A tyrosine at the end of a helix lay within the site that this antibody Fv was modelled against, with lysines on one side of the site and glutamates on the other. The target was the bacterial CRISPR-associated endoribonuclease Cas2.

Target sequence: MFYLVCFDIVDDSSRQKVAKALKGYGTRVQKSVFECPELTEKQFLKLKEKMEGLIDSGEDSVRYYRLCGQCLPQCELSGFGERPQKRNYKVL

Starting design: VH: QVQLVQSGAEVKKPGASVKVSCKAFGYIFTLFYMHWVRQAPGQGLEWVGWIKARNGKTNYAQKFQGRVTMTRDTSISTAYMELSRLRSDDTAVYYCARGMSPQGPYSIWGQGTMVTVSS VL: DIQMTQSPSSVSASVGDRVTIACRASESEDNHLNWYQQRPGKAPQLLIYADDTSESGVPSRFSGSGSGTDFTLTINSLQPEDFATYYCQQSDESSTTFGGGTKLEIK

The predicted pose of the binder on its target:
């Protein structure tokens, strides 16, 4: 399963630890956004457990968006960077 | 299901070049990195470099800088590694391996391509 | 550049034994460590990534632990199919380094 992981962490030290942990599971695509291209449900739950141990639930948040394979080719990008796939990329 | 299939064994003379292919099946090729790792007979694993499948950006180990070129063709989900000016100590099995990031991990490996360099 | 020291270089053990393999990084870069198994004549296979996360299909007898510069792979009940060479791997910003390997032989 593809997961897009976005975080908003108040404390600088906690934010660095969250980013470090996410580097083991995916690629940083923006300051607070990681793409985790292939996790099983068990692996996702382990990642979630690691995040929950690093954040202050009273002021921090981590959001996990599971994207289906049919949705990924439709992702778009404006500006610097690269999208996961082209807007009209299809195998004909 | 998910697999990497590499081109067949090659025998080359010193000074020649070799180009190894690695075709990906069963996953979205452009979401991952392709790494190349070699293993000389009886030796350990040695990282050669990676290519980002989405945009073709590469990063090579310093040892191979100037002799290796990695490319890919996203239309056929295939990565390539070309090693030039071959020496006898380039004799090794060359693996392609899928990485989630530039740091790995290498979750899927090809079967390996034996490259033999002899005079 | 990261230097990886893997120990022991070989170990002989019996079926049912607990085996531990150590990996030390030369730098405390807070980089993640991965473990691979390579059976004779086969490509390596990922066992453990992100220090302690098991890859899909890996038996529960395999576990990873450690942080900083010191990491351990543990096999809790050695099976005949575990006869293989084991490698650790770590990366910094620009390079990837494998440990020298640990050959596990079954008595």
């Amino acid at each position: 399963m593809f997961y897009l992981v976005c975080f908003d962490i108040v404390d600088d030290s906690s934010r660095q630890k969250v980013a470090k942990a996410l580097k083991g599971y995916g690629t940083r695509v923006q300051k607070s956004v990681f793409e985790c291209p292939e996790l099983t449900e068990k692996q996702f739950l382990k990642l979630k457990e690691k995040m929950e141990g690093l954040i202050d639930s009273g002021e921090d948040s981590v959001r996990y968006y599971r994207l289906c394979g049919q949705c990924l080719p439709q992702c778009e990008l404006s500006g610097f960077g690269e999208r996961p796939q082209k807007r009209n990329y299809k195998v004909l | 299901q998910v697999q990497l299939v590499q081109s067949g064994a090659e025998v080359k003379k010193p000074g020649a070049s070799v180009k190894v292919s690695c075709k990906a099946f069963g996953y979205i090729f452009t979401l991952f990195y392709m790494h190349w790792v070699r293993q000389a007979p009886g030796q350990g694993l040695e990282w050669v470099g990676w290519i980002k499948a989405r945009n073709g950006k590469t990063n090579y180990a310093q040892k191979f800088q100037g002799r290796v070129t990695m490319t890919r063709d996203t239309s056929i989900s295939t990565a390539y590694m070309e090693l030039s000016r071959l020496r006898s100590d380039d004799t090794a099995v060359y693996y392609c391996a899928r990485g989630m990031s530039p740091q790995g991990p290498y979750s899927i490996w090809g079967q390996g391509t034996m490259v033999t360099v002899s005079s | 550049d990261i230097q990886m020291t893997q120990s022991p270089s070989s170990v002989s053990a019996s079926v049912g034994d607990r085996v531990t393999i150590a990996c030390r990084a030369s730098e405390s870069e807070d980089n993640h460590l991965n473990w691979y198994q390579q059976r004779p004549g086969k490509a390596p296979q990922l066992l453990i990534y992100a220090d302690d996360t098991s890859e899909s299909g890996v038996p529960s007898r395999f576990s990873g632990s450690g942080s900083g510069t010191d990491f351990t792979l543990t096999i809790n009940s050695l099976q005949p199919e575990d006869f293989a060479t084991y490698y650790c791997q770590q990366s910094d910003e620009s390079s990837t380094t494998f440990g020298g390997g640990t050959k596990l032989e079954i008595k």

All structures and changes in binding described here were computed, not measured. Binder residues are marked HC (heavy chain) or LC (light chain) and numbered sequentially along each chain, without an antibody numbering scheme.

In the starting model, LC CDR-L2 met that tyrosine, target Y25, along with target Q43, K46 and K50, while basic HC residues paired with target E35, E38 and E82. Each variant was compared with the parent sequence, meaning the best design up to that point.

## Variant 1

HC G99S/M100R changed two neighbours in CDR-H3. HC G99 had no steady target contact, and HC M100 hydrogen-bonded to target T27 through its backbone. The pair was predicted to impair binding and was dropped. No reliable pose emerged, so the contacts could not show which edit was responsible.

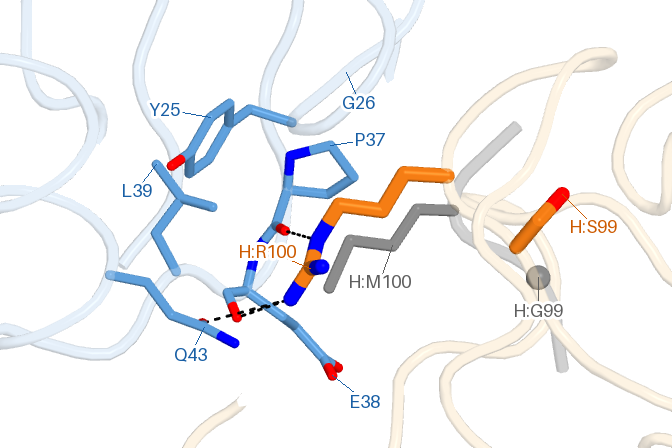
HC G99S/M100R near target Y25, P37 and E38, with old side chains in gray, new ones in orange and target residues in blue. The close-ups each come from a single predicted structure, whose polar contacts are dashed; the text counts only contacts that most of the models share.

## Variant 2

HC R98N/P102H came with LC H32Y. HC R98 formed a salt bridge with target E38, and HC P102 grazed target T27. LC H32 hydrogen-bonded to the backbone of target K20 and lay against target K23 and G24.

This variant was predicted to destabilize the complex severely and could not be placed with confidence. Losing the charge pair and crowding the helix with a larger ring were both plausible causes.

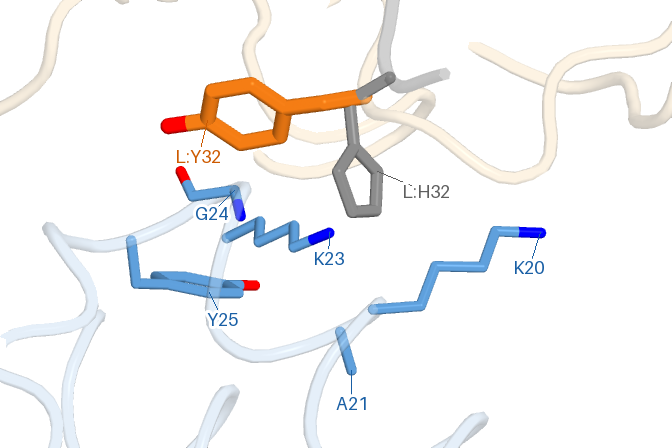
LC H32Y, laid onto the parent's pose, beside target K20, K23 and G24.

## Variant 3

HC K57D/M100P was combined with LC E55Q. HC K57 made no lasting contact, HC M100 had its backbone bond to target T27, and LC E55 hydrogen-bonded to target Q43. The set was predicted to improve binding, and all three edits entered the parent sequence.

Both hydrogen bonds survived. HC P100 also nestled against target P37 and E38, and HC S107 gained a hydrogen bond to target E38. Proline may have steadied the loop in a useful shape, although its share was not separated from the other edits.

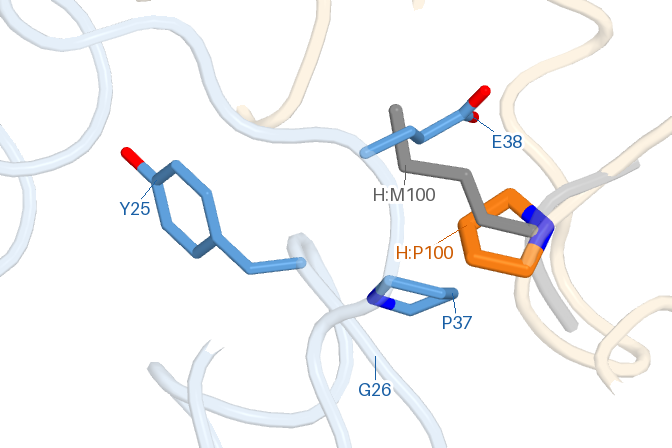
HC M100P with target Y25, G26, P37 and E38.

## Variant 4

HC P102K and LC D30T replaced a proline that brushed target T27 and an aspartate that rested on target K20. Together they were predicted to stabilize the complex, and both were carried forward. HC K102 had no steady partner and LC T30 only skimmed target K20, so the contacts did not explain the gain.

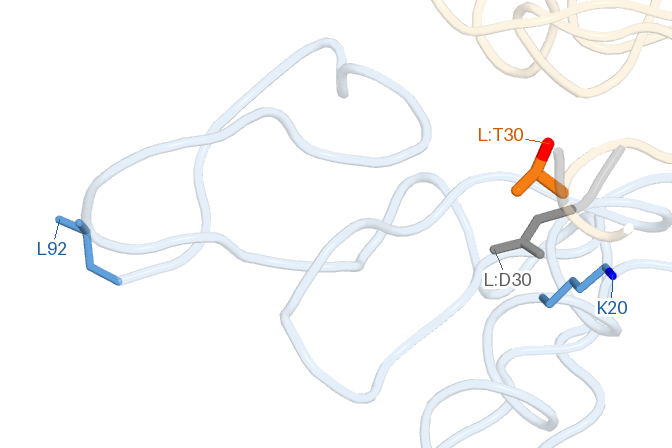
LC D30T with target K20 and L92.

## Variant 5

HC P105G removed a CDR-H3 proline that made only glancing contact with target G24. This single edit was predicted to improve binding greatly and joined the parent sequence.

The glycine made no steady contact itself, but the interface shifted. HC T30 gained a hydrogen bond to the backbone of target P84, HC Y33 settled against target T27, and HC P100 reached target Y25. Meanwhile, LC A50 lost its packing on target G24. Freeing the backbone from the proline ring probably let the HC loops seat more closely.

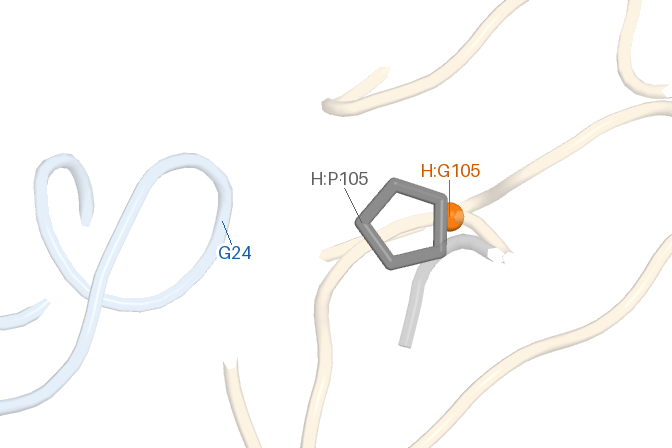
HC P105G beside target G24.

## Variant 6

HC R54Y and LC H32W introduced large aromatic side chains. HC R54 formed a salt bridge with target E35, lay along target E82, R83 and P84, and hydrogen-bonded to the target R83 backbone. LC H32 by now bonded to the backbones of both target K20 and G24.

The pair was predicted to impair binding sharply and was discarded. HC Y54 kept the backbone bond and the contact with target E82 but had no salt bridge, while LC W32 lost the bond to target G24. HC T30 and L31 also let go of target P84. The rings seemed unable to replace the polar contacts, though neither edit was tested alone.

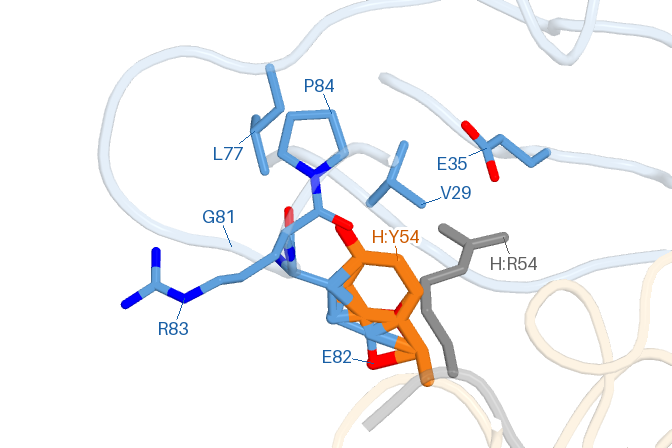
HC R54Y among target E35, E82, R83 and P84.

## Variant 7

HC F32V/S101N altered a phenylalanine that covered target P37 and E38, and a serine that sat against target G26 while bonding to the target K23 backbone. The edits were predicted to destabilize the complex greatly, and no dependable pose was found. Valine may have left a gap, or asparagine may have been too large for the serine's niche.

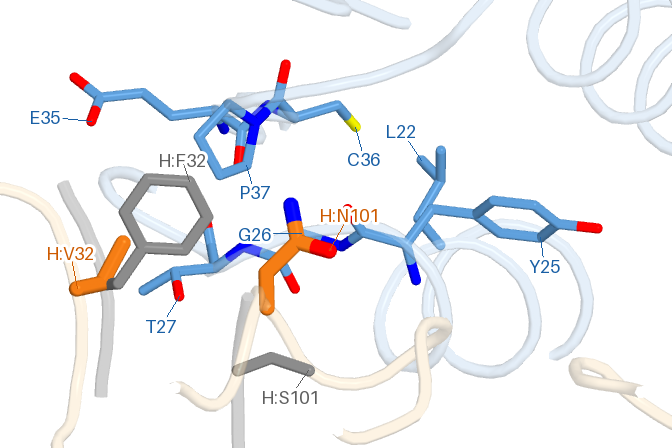
HC F32V/S101N, laid onto the parent's pose, near target G26, T27 and P37.

## Variant 8

HC L31M was paired with LC N31W. The leucine packed against target F2, P37 and P84, whereas the asparagine scarcely reached target K20. This combination was predicted to impair binding and was not kept.

HC M31 retained the leucine's partners and added target L72 and Q85, while LC W31 stayed at the fringe of target K20. The wider contact did not account for the result.

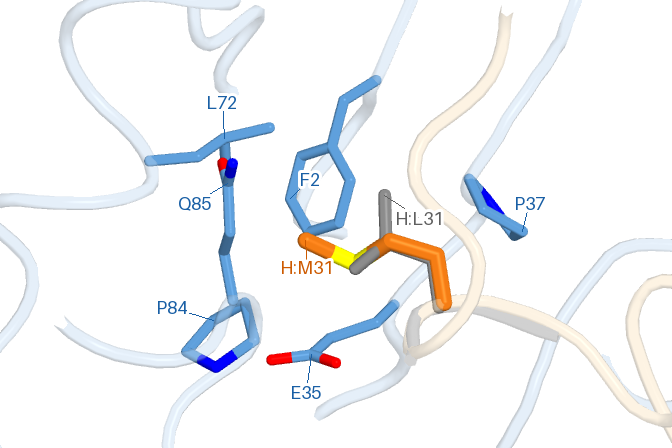
HC L31M among target F2, P37, L72, P84 and Q85.

## Variant 9

HC S101T accompanied LC H32L/Y49S. HC S101 and LC H32 bonded to the target backbone in the stretch from K20 to G24. LC Y49 lay against target Y25 and Q43 and hydrogen-bonded to the latter.

The three edits were predicted to impair binding severely, leaving the pose uncertain. Leucine lacked histidine's hydrogen-bonding groups, serine lacked tyrosine's broad face, and threonine added a branch near the target backbone. Any of these could have contributed.

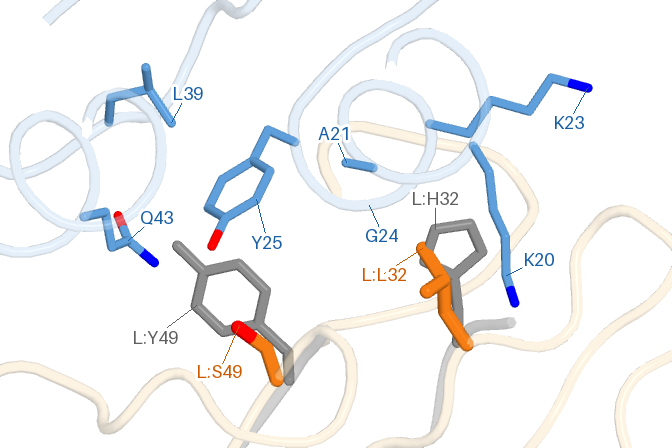
LC H32L/Y49S with target K20, G24, Y25 and Q43.

## Variant 10

HC L31M was made alone, again replacing the leucine on target F2, P37 and P84. It was predicted to destabilize the complex, so the leucine stayed.

This time methionine touched target F2 and P37 but not P84. Since both methionine variants fell behind despite different contacts, compact, branched leucine probably suited this hydrophobic patch better than a more flexible chain.

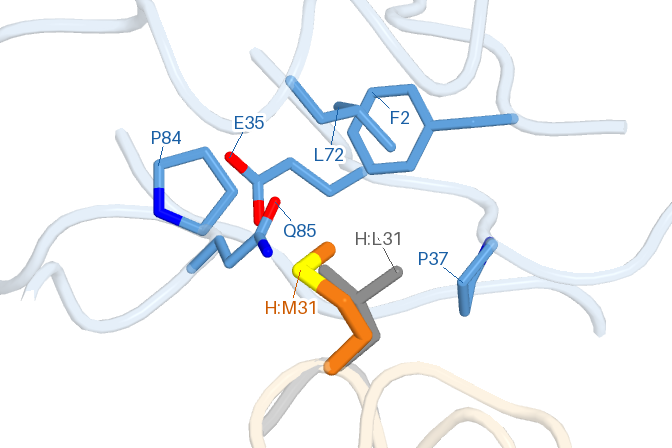
HC L31M with target F2, P37 and P84.

## Variant 11

HC S101I changed only the serine that bonded to the target K23 backbone and rested on target G26. The edit was predicted to impair binding greatly, and the model gave no trustworthy placement.

Isoleucine removed the hydroxyl and added bulk. Asparagine and threonine, tried here alongside other edits, were also larger than serine, which suggested room for only a very small polar side chain.

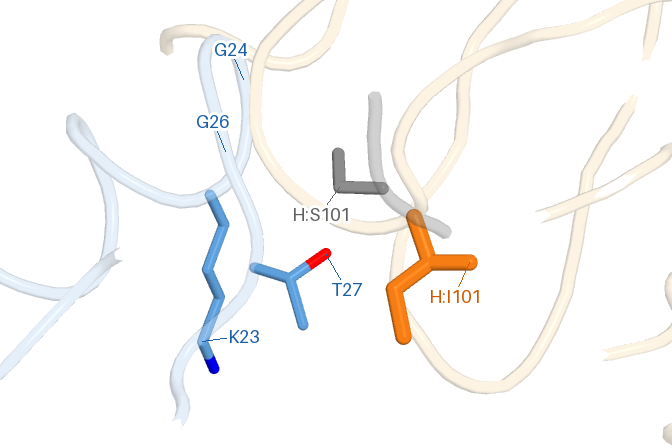
HC S101I, laid onto the parent's pose, beside target K23, G24, G26 and T27.

## Variant 12

HC R54N/R98L came with LC S54V. The two arginines paired with target E35 and E38, respectively, and the serine's backbone bonded to target Q43. The variant was predicted to destabilize the complex heavily and had no well-defined pose. Removing both salt bridges seemed the likeliest cause, since a backbone bond could in principle survive a side-chain swap.

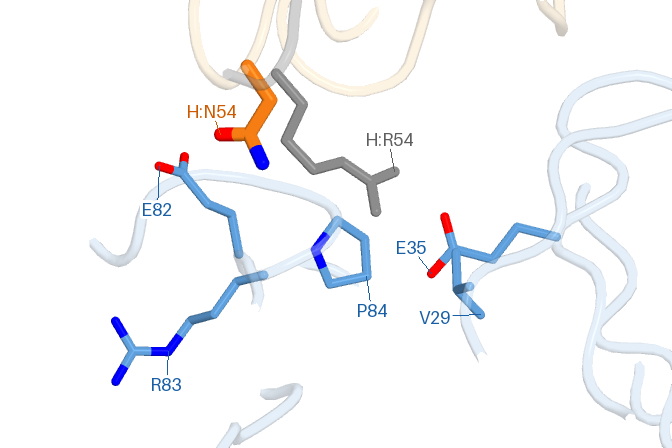
HC R54N, laid onto the parent's pose, near target E35, E82, R83 and P84.

## Variant 13

LC D52K reversed the charge of an aspartate that formed salt bridges with target K46 and K50. On its own, it was predicted to impair binding severely. Although no reliable structure resulted, a lysine facing two target lysines most likely turned attraction into repulsion.

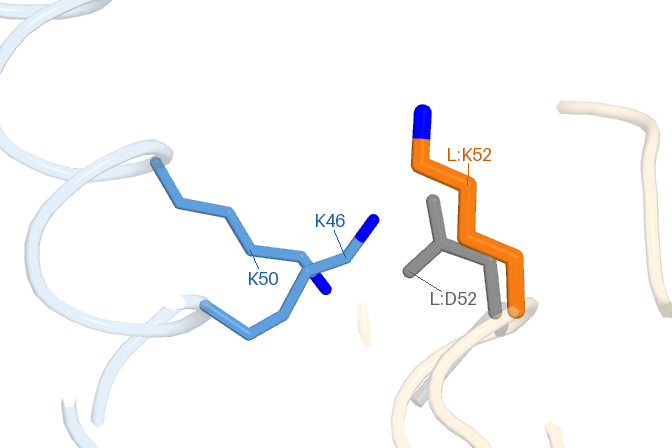
LC D52K, laid onto the parent's pose, facing target K46 and K50.

## Variant 14

LC N31D/T53H replaced the asparagine at the edge of target K20 and a threonine that hydrogen-bonded to target Y25 while fitting among target Y25, Q43 and K46. The pair was predicted to destabilize the complex strongly and was set aside.

LC D31 formed a salt bridge with target K50, but LC D52 lost both of its own. LC H53 still touched target Y25 and K46, without the hydrogen bond or the contact with target Q43. The larger ring may have displaced CDR-L2, or the new aspartate may have drawn target K50 away.

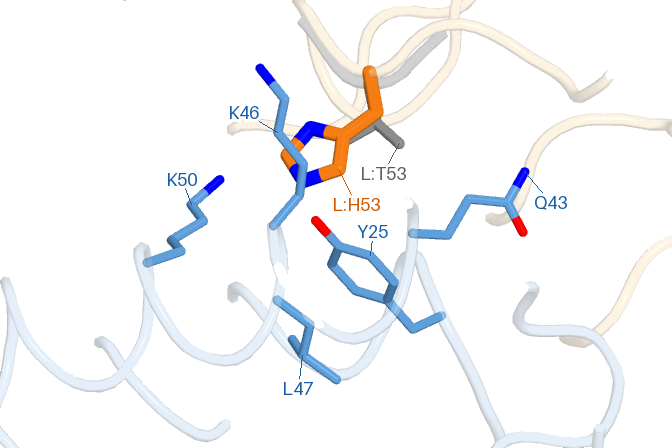
LC T53H among target Y25, Q43, K46 and K50.

## Variant 15

HC I28E/R54E was joined by LC D52N. HC I28 leaned on target Q85, HC R54 spanned target E35 and the E82 to P84 loop, and LC D52 paired with target K46 and K50.

These edits were predicted to impair binding greatly, and the pose was unresolved. Charge offered a likely explanation, because a glutamate would have faced acidic target residues while the target lysines lost their acidic partner.

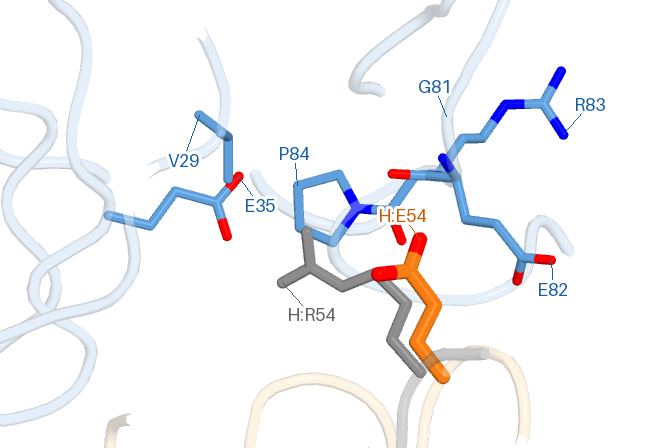
HC R54E, laid onto the parent's pose, near target E35, E82 and R83.

## Variant 16

HC F32R and LC H32V/Y49L replaced three rings. HC F32 covered target P37 and E38, LC H32 engaged target K20, K23 and G24, and LC Y49 met target Y25 and Q43. The combination was predicted to destabilize the complex severely, with no convincing pose. Lost ring packing and hydrogen bonds probably mattered, but the effect could not be assigned to one edit.

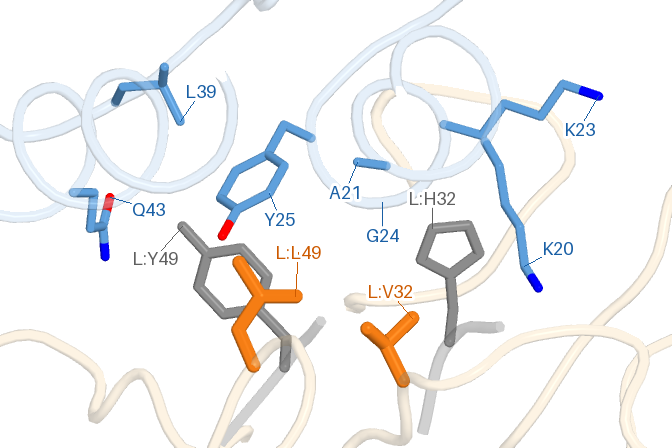
LC H32V/Y49L, laid onto the parent's pose, with target K20, G24, Y25 and Q43.

## The best design and what the target favored

Variant 5 ranked best overall. It carried HC K57D/M100P/P102K/P105G and LC D30T/E55Q, and was predicted to improve binding greatly over the start.

Final design: VH: QVQLVQSGAEVKKPGASVKVSCKAFGYIFTLFYMHWVRQAPGQGLEWVGWIKARNGDTNYAQKFQGRVTMTRDTSISTAYMELSRLRSDDTAVYYCARGPSKQGGYSIWGQGTMVTVSS VL: DIQMTQSPSSVSASVGDRVTIACRASESETNHLNWYQQRPGKAPQLLIYADDTSQSGVPSRFSGSGSGTDFTLTINSLQPEDFATYYCQQSDESSTTFGGGTKLEIK

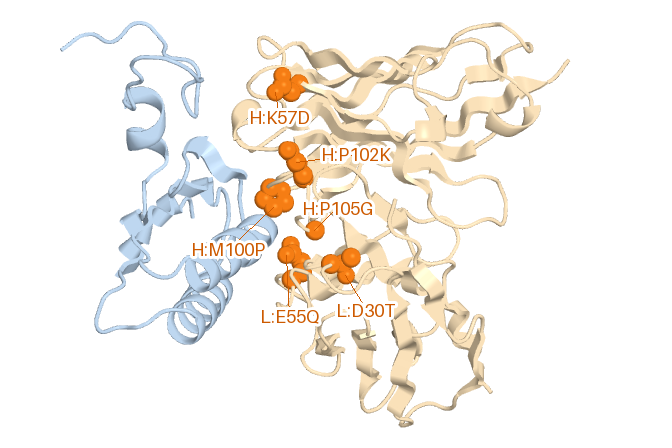
The whole final complex, with the target in pale blue, the binder in pale orange and side chains that differ from the start as orange spheres.

The predictions favored matched charges across the site: arginines at HC 54 and 98 for target E35 and E38, and aspartate at LC 52 for target K46 and K50. Along the target backbone from K20 to G26, they favored a small serine at HC 101 and a hydrogen-bonding histidine at LC 32. LC Y49 and T53 supplied packing and hydrogen bonds at target Y25 and Q43, while HC L31 and F32 covered the patch around target F2 and P37. In CDR-H3, the preferred design combined proline at HC 100 with glycine at HC 105.

Single edits gave the firmest evidence, supporting glycine at HC 105 and arguing against isoleucine at HC 101, lysine at LC 52 and, less strongly, methionine at HC 31. The other preferences rested on contacts and combined edits. In those variants, the predictions disfavored removing the interface arginines, replacing the contacting rings, or adding bulk at the expense of a hydrogen bond.